# Fitting a nanobody to an archaeal plasmid stabilization protein

A phenylalanine in a surface loop is the landmark of this site on a plasmid stabilization protein from unclassified Euryarchaeota. Our binder is a 112-residue nanobody, numbered sequentially rather than by an antibody scheme. All structures and changes in binding here come from computation, not experiment.

Target sequence: MARFAVVIHPRFPKELEAIKRAGRKDIAGRILPALRLLEQDPFQARPGLDIKPLAIAGGSVFRLRVGDYRILYEVDVASKKVFVTTLFHRGRGSRQ

Starting nanobody: EVQLVESGGGLVQAGGSLRLSCVASGITFKNNIVAWYRQPPGNERDWVATIDSKGKAYADSVKGRFTVSRDNAKNTLYLQMNSLEPEDTATYYCWDASKNIWGQGTLVTVSS

Computed backbone of the complex, before any changes:
């Protein structure tokens, strides 16, 4: 059924809790369902899955957007794994 | 200008074989994630196979019958399709992840 295994960095639950403490439970509640959609096809954007490849590493690194947050993941085709590595707020570091 | 051009589609009887090609210009396929998708008539585009620098992955419906490969000297992606079935009938598209771009597609029709 699932074509890819989504492997989440062990610190990710802590990052989700930080989002909830910042008052954004609406965002936190949308992240895990979006990650589950990657199991079927981690490459193509579709309803409920706002993703695009970044122009780095031959297109293996992707950005998933959920509200004001971005999640970076990398696809390993040979092992059929999706490594979810980084969660950050979009506006951080963009000015000053 | 980046361009992907598929070819090799056509009409084939069930049980037959075809080889599709996708030639890239303006971009180098080497080390890129490159994939084949297909769109059956009246349906959404479905993932078929992907190749990167380390390996290959296939949709369950085509595993064992289709082989994706790449010739870096010719900057060409291939899809060898064996034991074709009527449900393989679709327009086949080539996709490059690094530029997030598609070819125009090549039609494969498998008759029973």
């Amino acid at each position: 059924m699932a074509r890819f295994a989504v492997v989440i960095h062990p610190r990710f639950p802590k990052e989700l809790e930080a989002i909830k403490r910042a008052g954004r439970k609406d965002i936190a509640g949308r992240i895990l369902p979006a990650l589950r959609l990657l199991e079927q096809d981690p490459f193509q954007a579709r309803p409920g899955l706002d993703i695009k490849p970044l122009a780095i590493a031959g297109g293996s690194v992707f950005r998933l957007r959920v509200g004001d947050y971005r999640i970076l993941y990398e696809v390993d085709v040979a092992s059929k794994k999706v490594f979810v590595t980084t969660l950050f707020h979009r506006g951080r570091g963009s000015r000053q | 200008e980046v361009q992907l051009v598929e070819s090799g589609g056509g009409l084939v009887q069930a049980g037959g074989s075809l080889r599709l090609s996708c030639v890239a210009s303006g971009i180098t396929f080497k080390n890129n994630i490159v994939a084949w998708y297909r769109q059956p008539p009246g349906n959404e585009r479905d993932w078929v196979a992907t190749i990167d620098s380390k390996g290959k992955a296939y949709a369950d419906s085509v595993k064992g019958r289709f082989t994706v490969s790449r010739d870096n000297a010719k900057n060409t992606l291939y899809l060898q399709m064996n034991s074709l079935e009527p449900e393989d009938t679709a327009t086949y598209y080539c996709w490059d992840a690094s530029k997030n771009i598609w070819g125009q597609g090549t039609l494969v029709t498998v008759s029973s």

That phenylalanine, target F43, initially meets binder I33, W47, T50 and W95. Nearby, the binder's CDR2 lies against target V77 and K80, while CDR1 and CDR3 reach a loop containing target G58, G59 and S60. Each design makes one edit to the parent, the best binder so far.

## 1. A57→P

A57→P gives a large predicted loss. In the parent, this CDR2 alanine rests against target K80; the variant cannot be placed reliably. Proline restricts the backbone and lacks an amide hydrogen, which may distort this stretch.

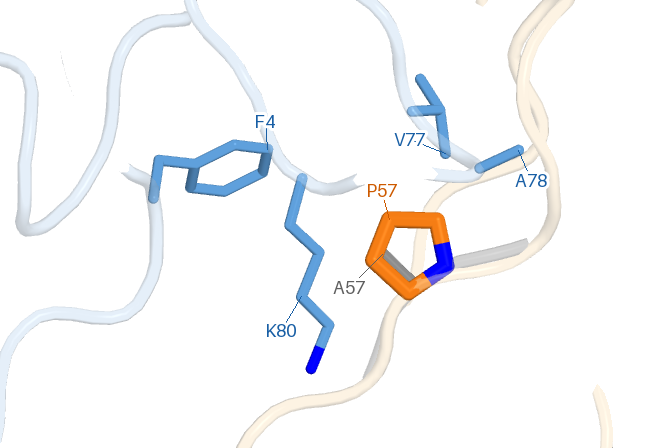
A57→P laid onto the parent's pose near target F4, V77, A78 and K80, with the old side chain gray, the new one orange and the target blue. The close-ups each come from a single predicted structure, whose polar contacts are dashed; the text goes by what most predictions agree on, which may be fewer bonds.

## 2. K56→T

K56→T leaves predicted binding essentially unchanged. The CDR2 lysine only grazes target V77 and A78, and threonine brushes those two and K80. Such marginal contacts probably contribute little, and K56 stays.

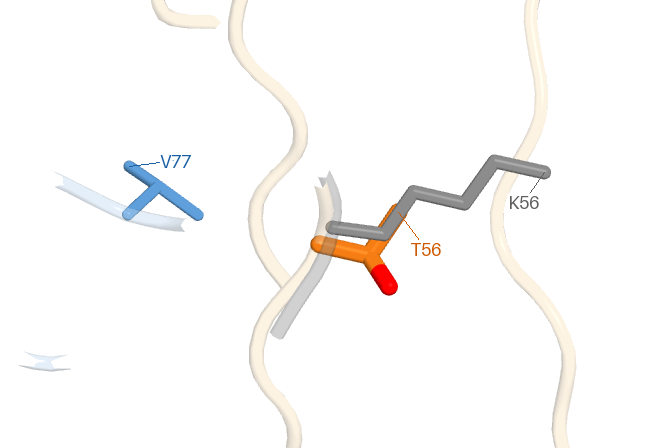
K56→T beside target V77.

## 3. I33→L

I33→L is predicted to stabilize the complex greatly. Like isoleucine, leucine in this CDR1 position contacts target F43, S60 and V77 and keeps a backbone-to-backbone hydrogen bond with G58. It gives up target G59, and binder N32 loses its contact with G58.

Fewer contacts do not explain a gain. Leucine branches farther from the backbone, so it may fit this hydrophobic patch with less strain. This design becomes the parent.

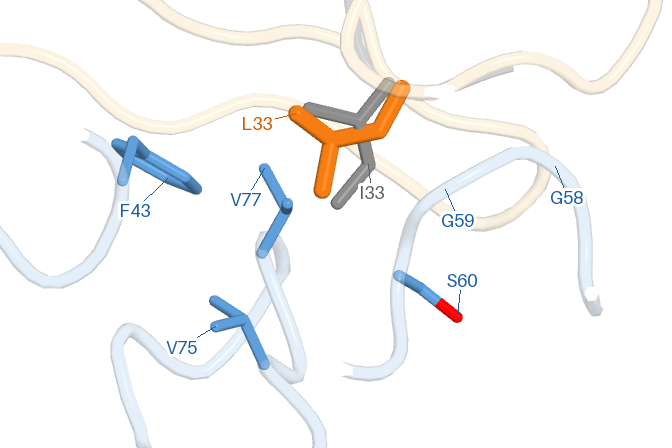
I33→L among target F43, G58, G59, S60 and V77.

## 4. A57→L

With A57→L, the modelled interaction gets much weaker. Alanine now lies against both target V77 and K80, whereas the leucine variant has no dependable placement. A space suited to a methyl group may not admit three more carbons.

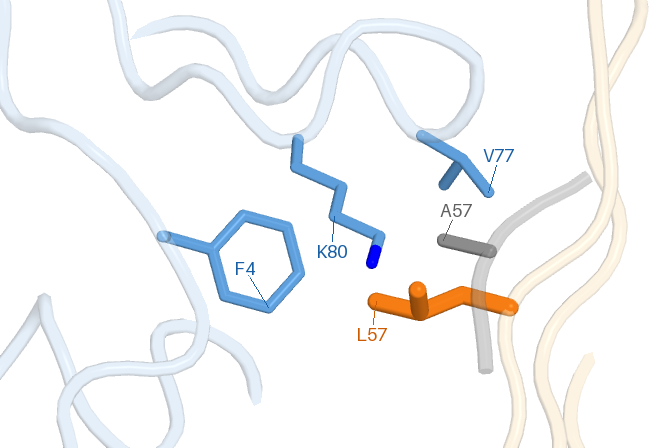
A57→L near target F4, V77 and K80.

## 5. N100→F

N100→F is expected to hurt badly. The CDR3 asparagine sits against target P53, and with phenylalanine the binding arrangement becomes uncertain. Aromatic rings often pair well with proline, but this one may lack room.

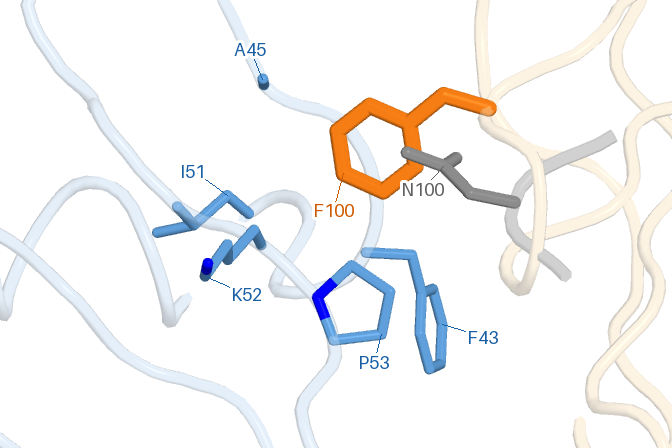
N100→F near target F43, I51, K52 and P53.

## 6. A97→F

A97→F is expected to reduce affinity sharply. This CDR3 alanine touches target G59, and no trustworthy complex emerges after the edit. Glycine allows a close approach to the target's backbone, where a ring would plausibly collide.

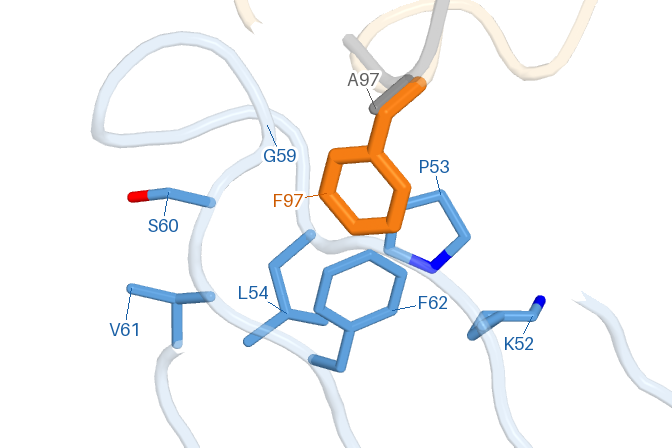
A97→F overlaid on the parent's pose by target P53, G59, S60 and F62.

## 7. D52→W

A large predicted loss follows D52→W. The CDR2 aspartate leans on target V77, while the tryptophan variant finds no convincing fit. Although valine is a hydrophobic partner, the indole is probably too bulky here.

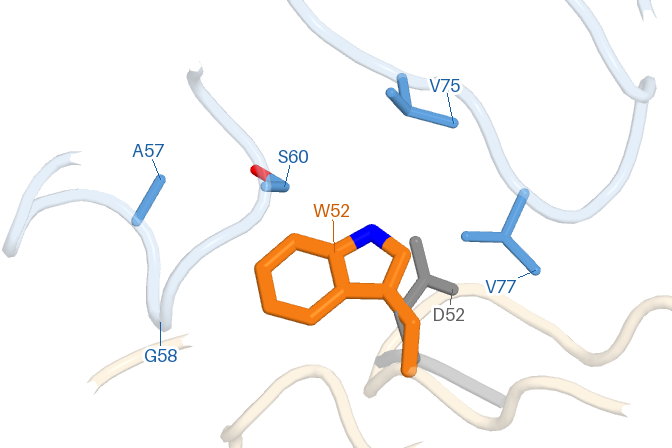
D52→W near target G58, S60, V75 and V77.

## 8. W95→D

W95→D is predicted to destabilize the complex severely. The CDR3 tryptophan lies against target F43 and F62, and without it the binder's position is unresolved. Aspartate likely fails to replace that broad aromatic surface, and it brings a charge into nonpolar surroundings.

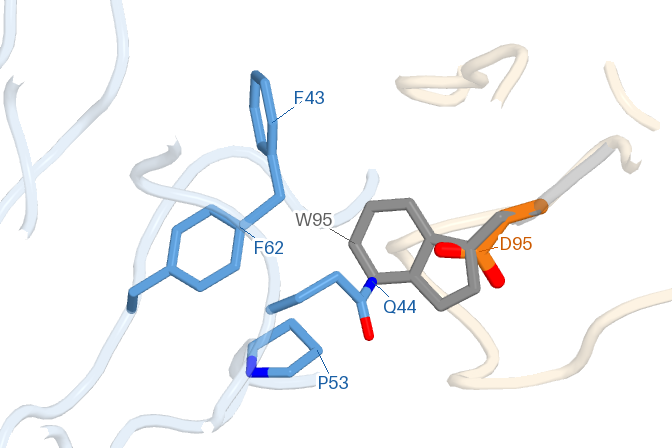
W95→D superimposed on the parent's pose near target F43, Q44, P53 and F62.

## 9. L33→D

The modelled interaction gets far weaker with L33→D. Leucine covers target F43, S60 and V77; with aspartate, no reliable arrangement is found. Burying a carboxylate there would presumably strip it of water without offering a countercharge.

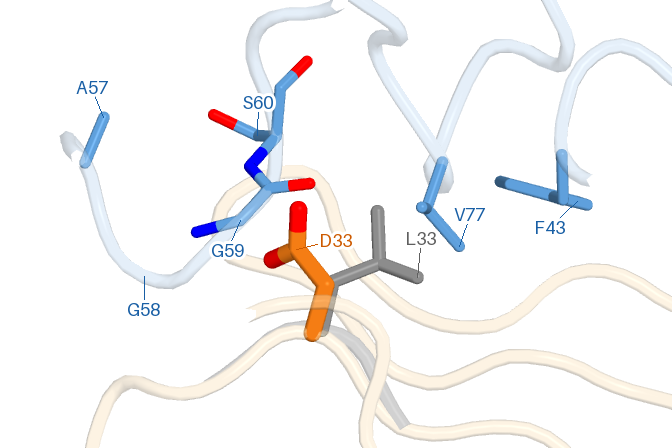
L33→D set onto the parent's pose among target F43, G58, S60 and V77.

## 10. W95→Q

W95→Q also produces a large predicted loss. Tryptophan's contacts with target F43 and F62 again give way to an uncertain complex. Since glutamine is neutral, charge alone cannot explain both results at this position; the missing ring system is the likelier common cause.

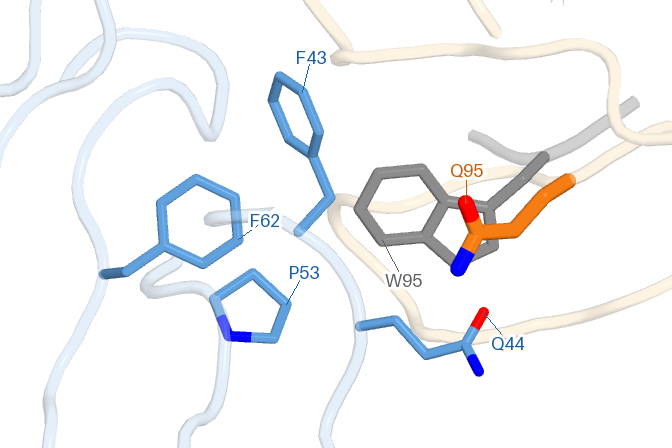
W95→Q near target F43, Q44, P53 and F62.

## 11. F29→L

F29→L brings a clear predicted gain. Neither residue at this CDR1 position makes lasting contact with the target, so the contacts offer no explanation. An indirect effect on the loop's shape is possible. The edit joins L33 in the new parent.

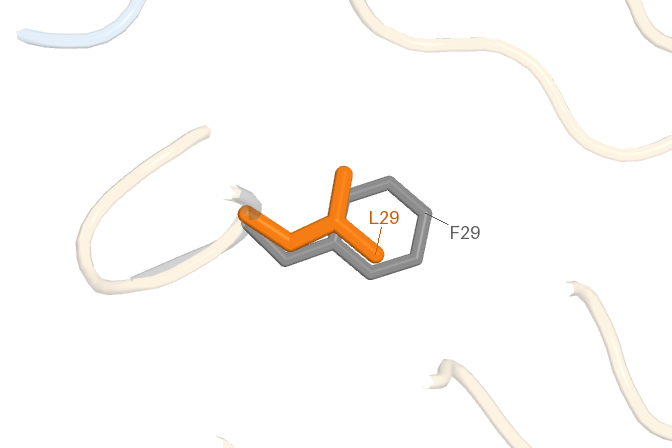
F29→L, with no target residue close enough to be drawn.

## 12. G55→F

G55→F is expected to reduce affinity greatly. The CDR2 glycine just skims target V77 and A78, and the variant cannot be positioned with confidence. Phenylalanine may crowd that helix, or the binder's loop may need glycine's backbone freedom.

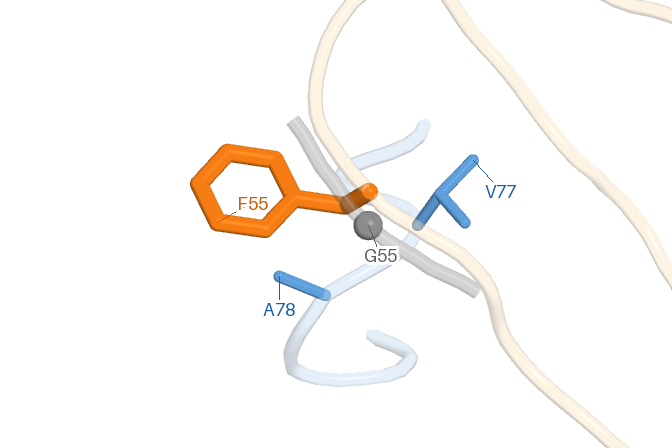
G55→F beside target V77 and A78.

## 13. A57→Y

A57→Y is predicted to destabilize the complex strongly. Alanine's fit against target V77 and K80 is replaced by no well-defined arrangement. As with leucine, excess bulk is the probable cause.

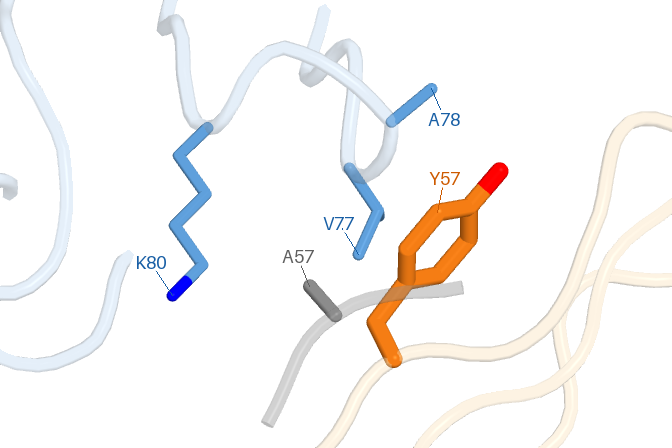
A57→Y near target V77, A78 and K80.

## 14. D52→G

D52→G makes no appreciable difference to predicted binding. Glycine retains only a faint touch on target V77. Elsewhere, binder A57 loses V77, binder D46 loses a salt bridge with target R3, and binder K63 approaches the like-charged target K80. Shedding aspartate's charge may offset these costs. The parent keeps D52.

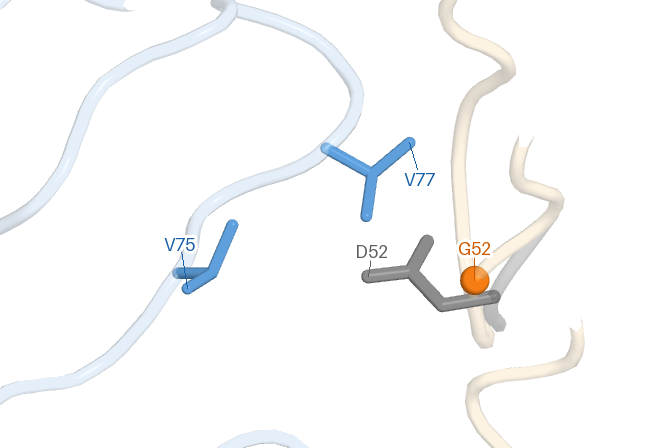
D52→G near target V75 and V77.

## 15. T50→Y

T50→Y is expected to hurt considerably. The CDR2 threonine nestles against target F43 and V77, while the tyrosine variant yields no credible placement. This central space seems too tight for a ring.

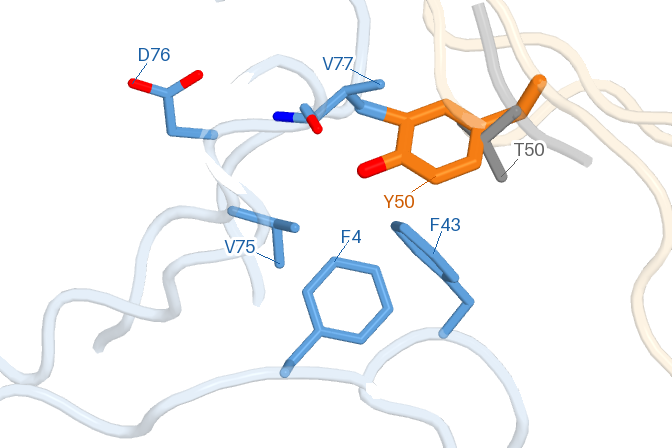
T50→Y among target F4, F43, D76 and V77.

## 16. A57→I

For A57→I, the predicted loss is large. Isoleucine keeps target V77 and K80 and adds F4, while binder N32 and S98 gain contact with target G58. However, binder L33 loses target V77, Y37 loses its packing against target D41, and the salt bridge from binder D46 to target R3 breaks. Binder K63 also nears target K80.

The larger side chain appears to shift the whole interface, so a local contact comes at the expense of others.

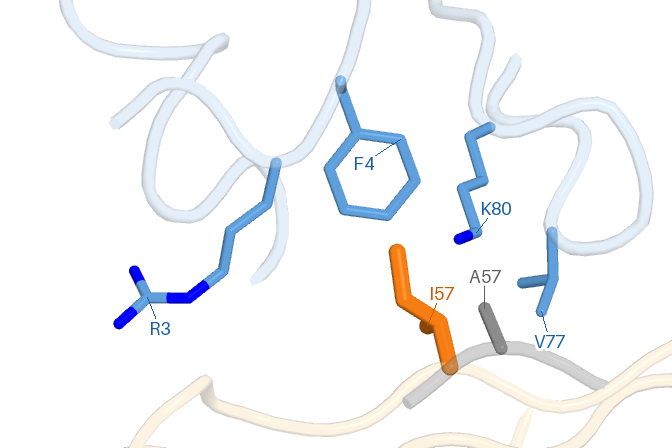
A57→I among target R3, F4, V77 and K80.

## 17. D52→N

D52→N is expected to enhance affinity. Asparagine rests on target V77 just as aspartate does, so the contacts alone do not account for it. It has nearly the same shape but no charge, and in the starting complex D52 sits near the acidic target D76.

Perhaps neutrality helps provided the fit survives: glycine gives up most of the contact, and tryptophan probably overfills the space. N52 is carried forward.

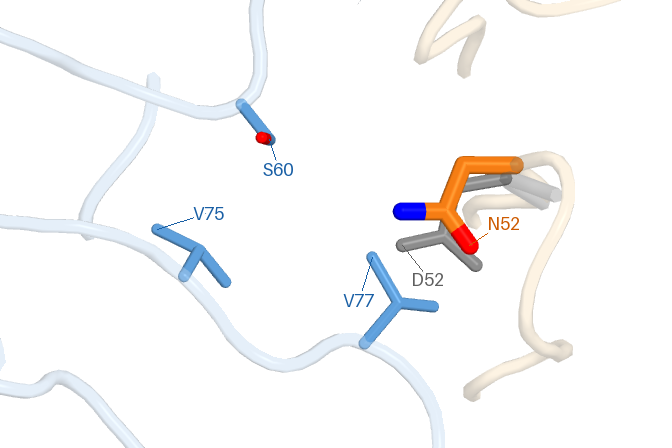
D52→N near target S60, V75 and V77.

## 18. A57→M

A57→M makes the modelled interaction much weaker. Methionine keeps target K80 and reaches R3 and F4, but leaves V77. As with isoleucine, binder L33 loses target V77, binder Y37 packs less against target D41, the D46 salt bridge disappears, and binder K63 nears target K80. Even a flexible side chain seems too large here.

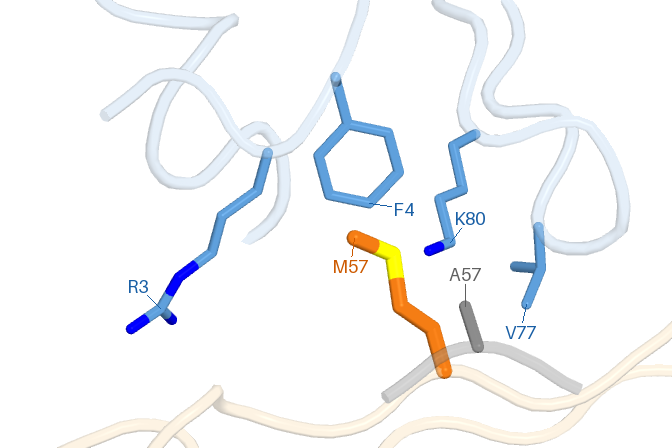
A57→M among target R3, F4, V77 and K80.

## 19. S98→T

With S98→T, predicted binding stays about level. The CDR3 serine lightly brushes target A55, G58 and G59. Threonine settles against G58, and binder L33 gains contact with G59, but these additions bring no evident benefit. S98 stays.

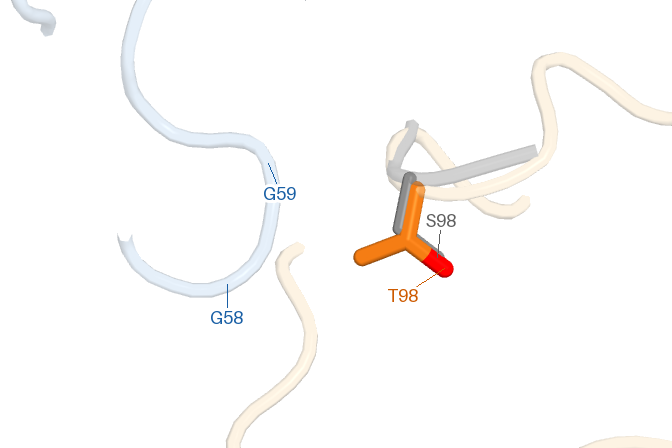
S98→T beside target G58 and G59.

## What this target wants

The best design is number 17, which combines I33→L, F29→L and D52→N for a large predicted gain over the start and a confidently modelled interface.

Final nanobody: EVQLVESGGGLVQAGGSLRLSCVASGITLKNNLVAWYRQPPGNERDWVATINSKGKAYADSVKGRFTVSRDNAKNTLYLQMNSLEPEDTATYYCWDASKNIWGQGTLVTVSS

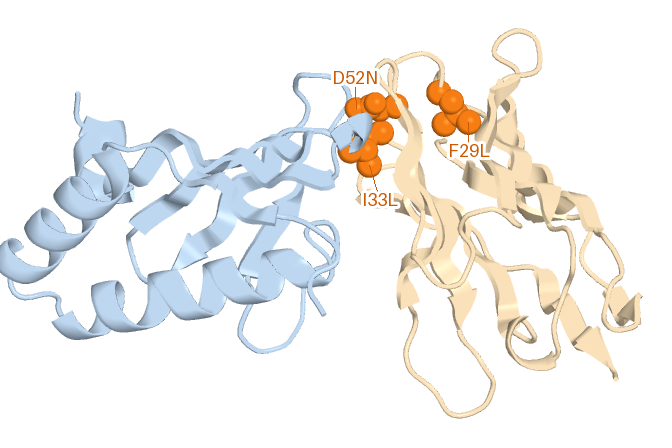
The final complex, with the target pale blue, the binder pale orange and the side chains that differ from the start as orange spheres.

The predictions favor a closely fitted hydrophobic center around target F43 and V77. On the binder, that means leucine at 33, with its backbone bonded to target G58, tryptophan at 95 against target F43 and F62, and compact threonine at 50. They also favor neutral, modestly sized asparagine at 52 and, away from the interface, leucine at 29.

Positions never edited complete the modelled interface. Binder W47 contacts target R3, F4, F43 and K80, and W102 meets target Q44. Binder Y37 hydrogen-bonds to target D41, and Y58 makes a backbone hydrogen bond with target K80. Binder D46 and D60 form salt bridges with target R3 and K80, respectively.

The predictions favor keeping binder G55, A57 and A97 small, with alanine preferred to all five alternatives at 57. They argue against aromatic bulk at 50, 52, 55, 97 and 100, a negative charge at 33, and smaller polar replacements for W95.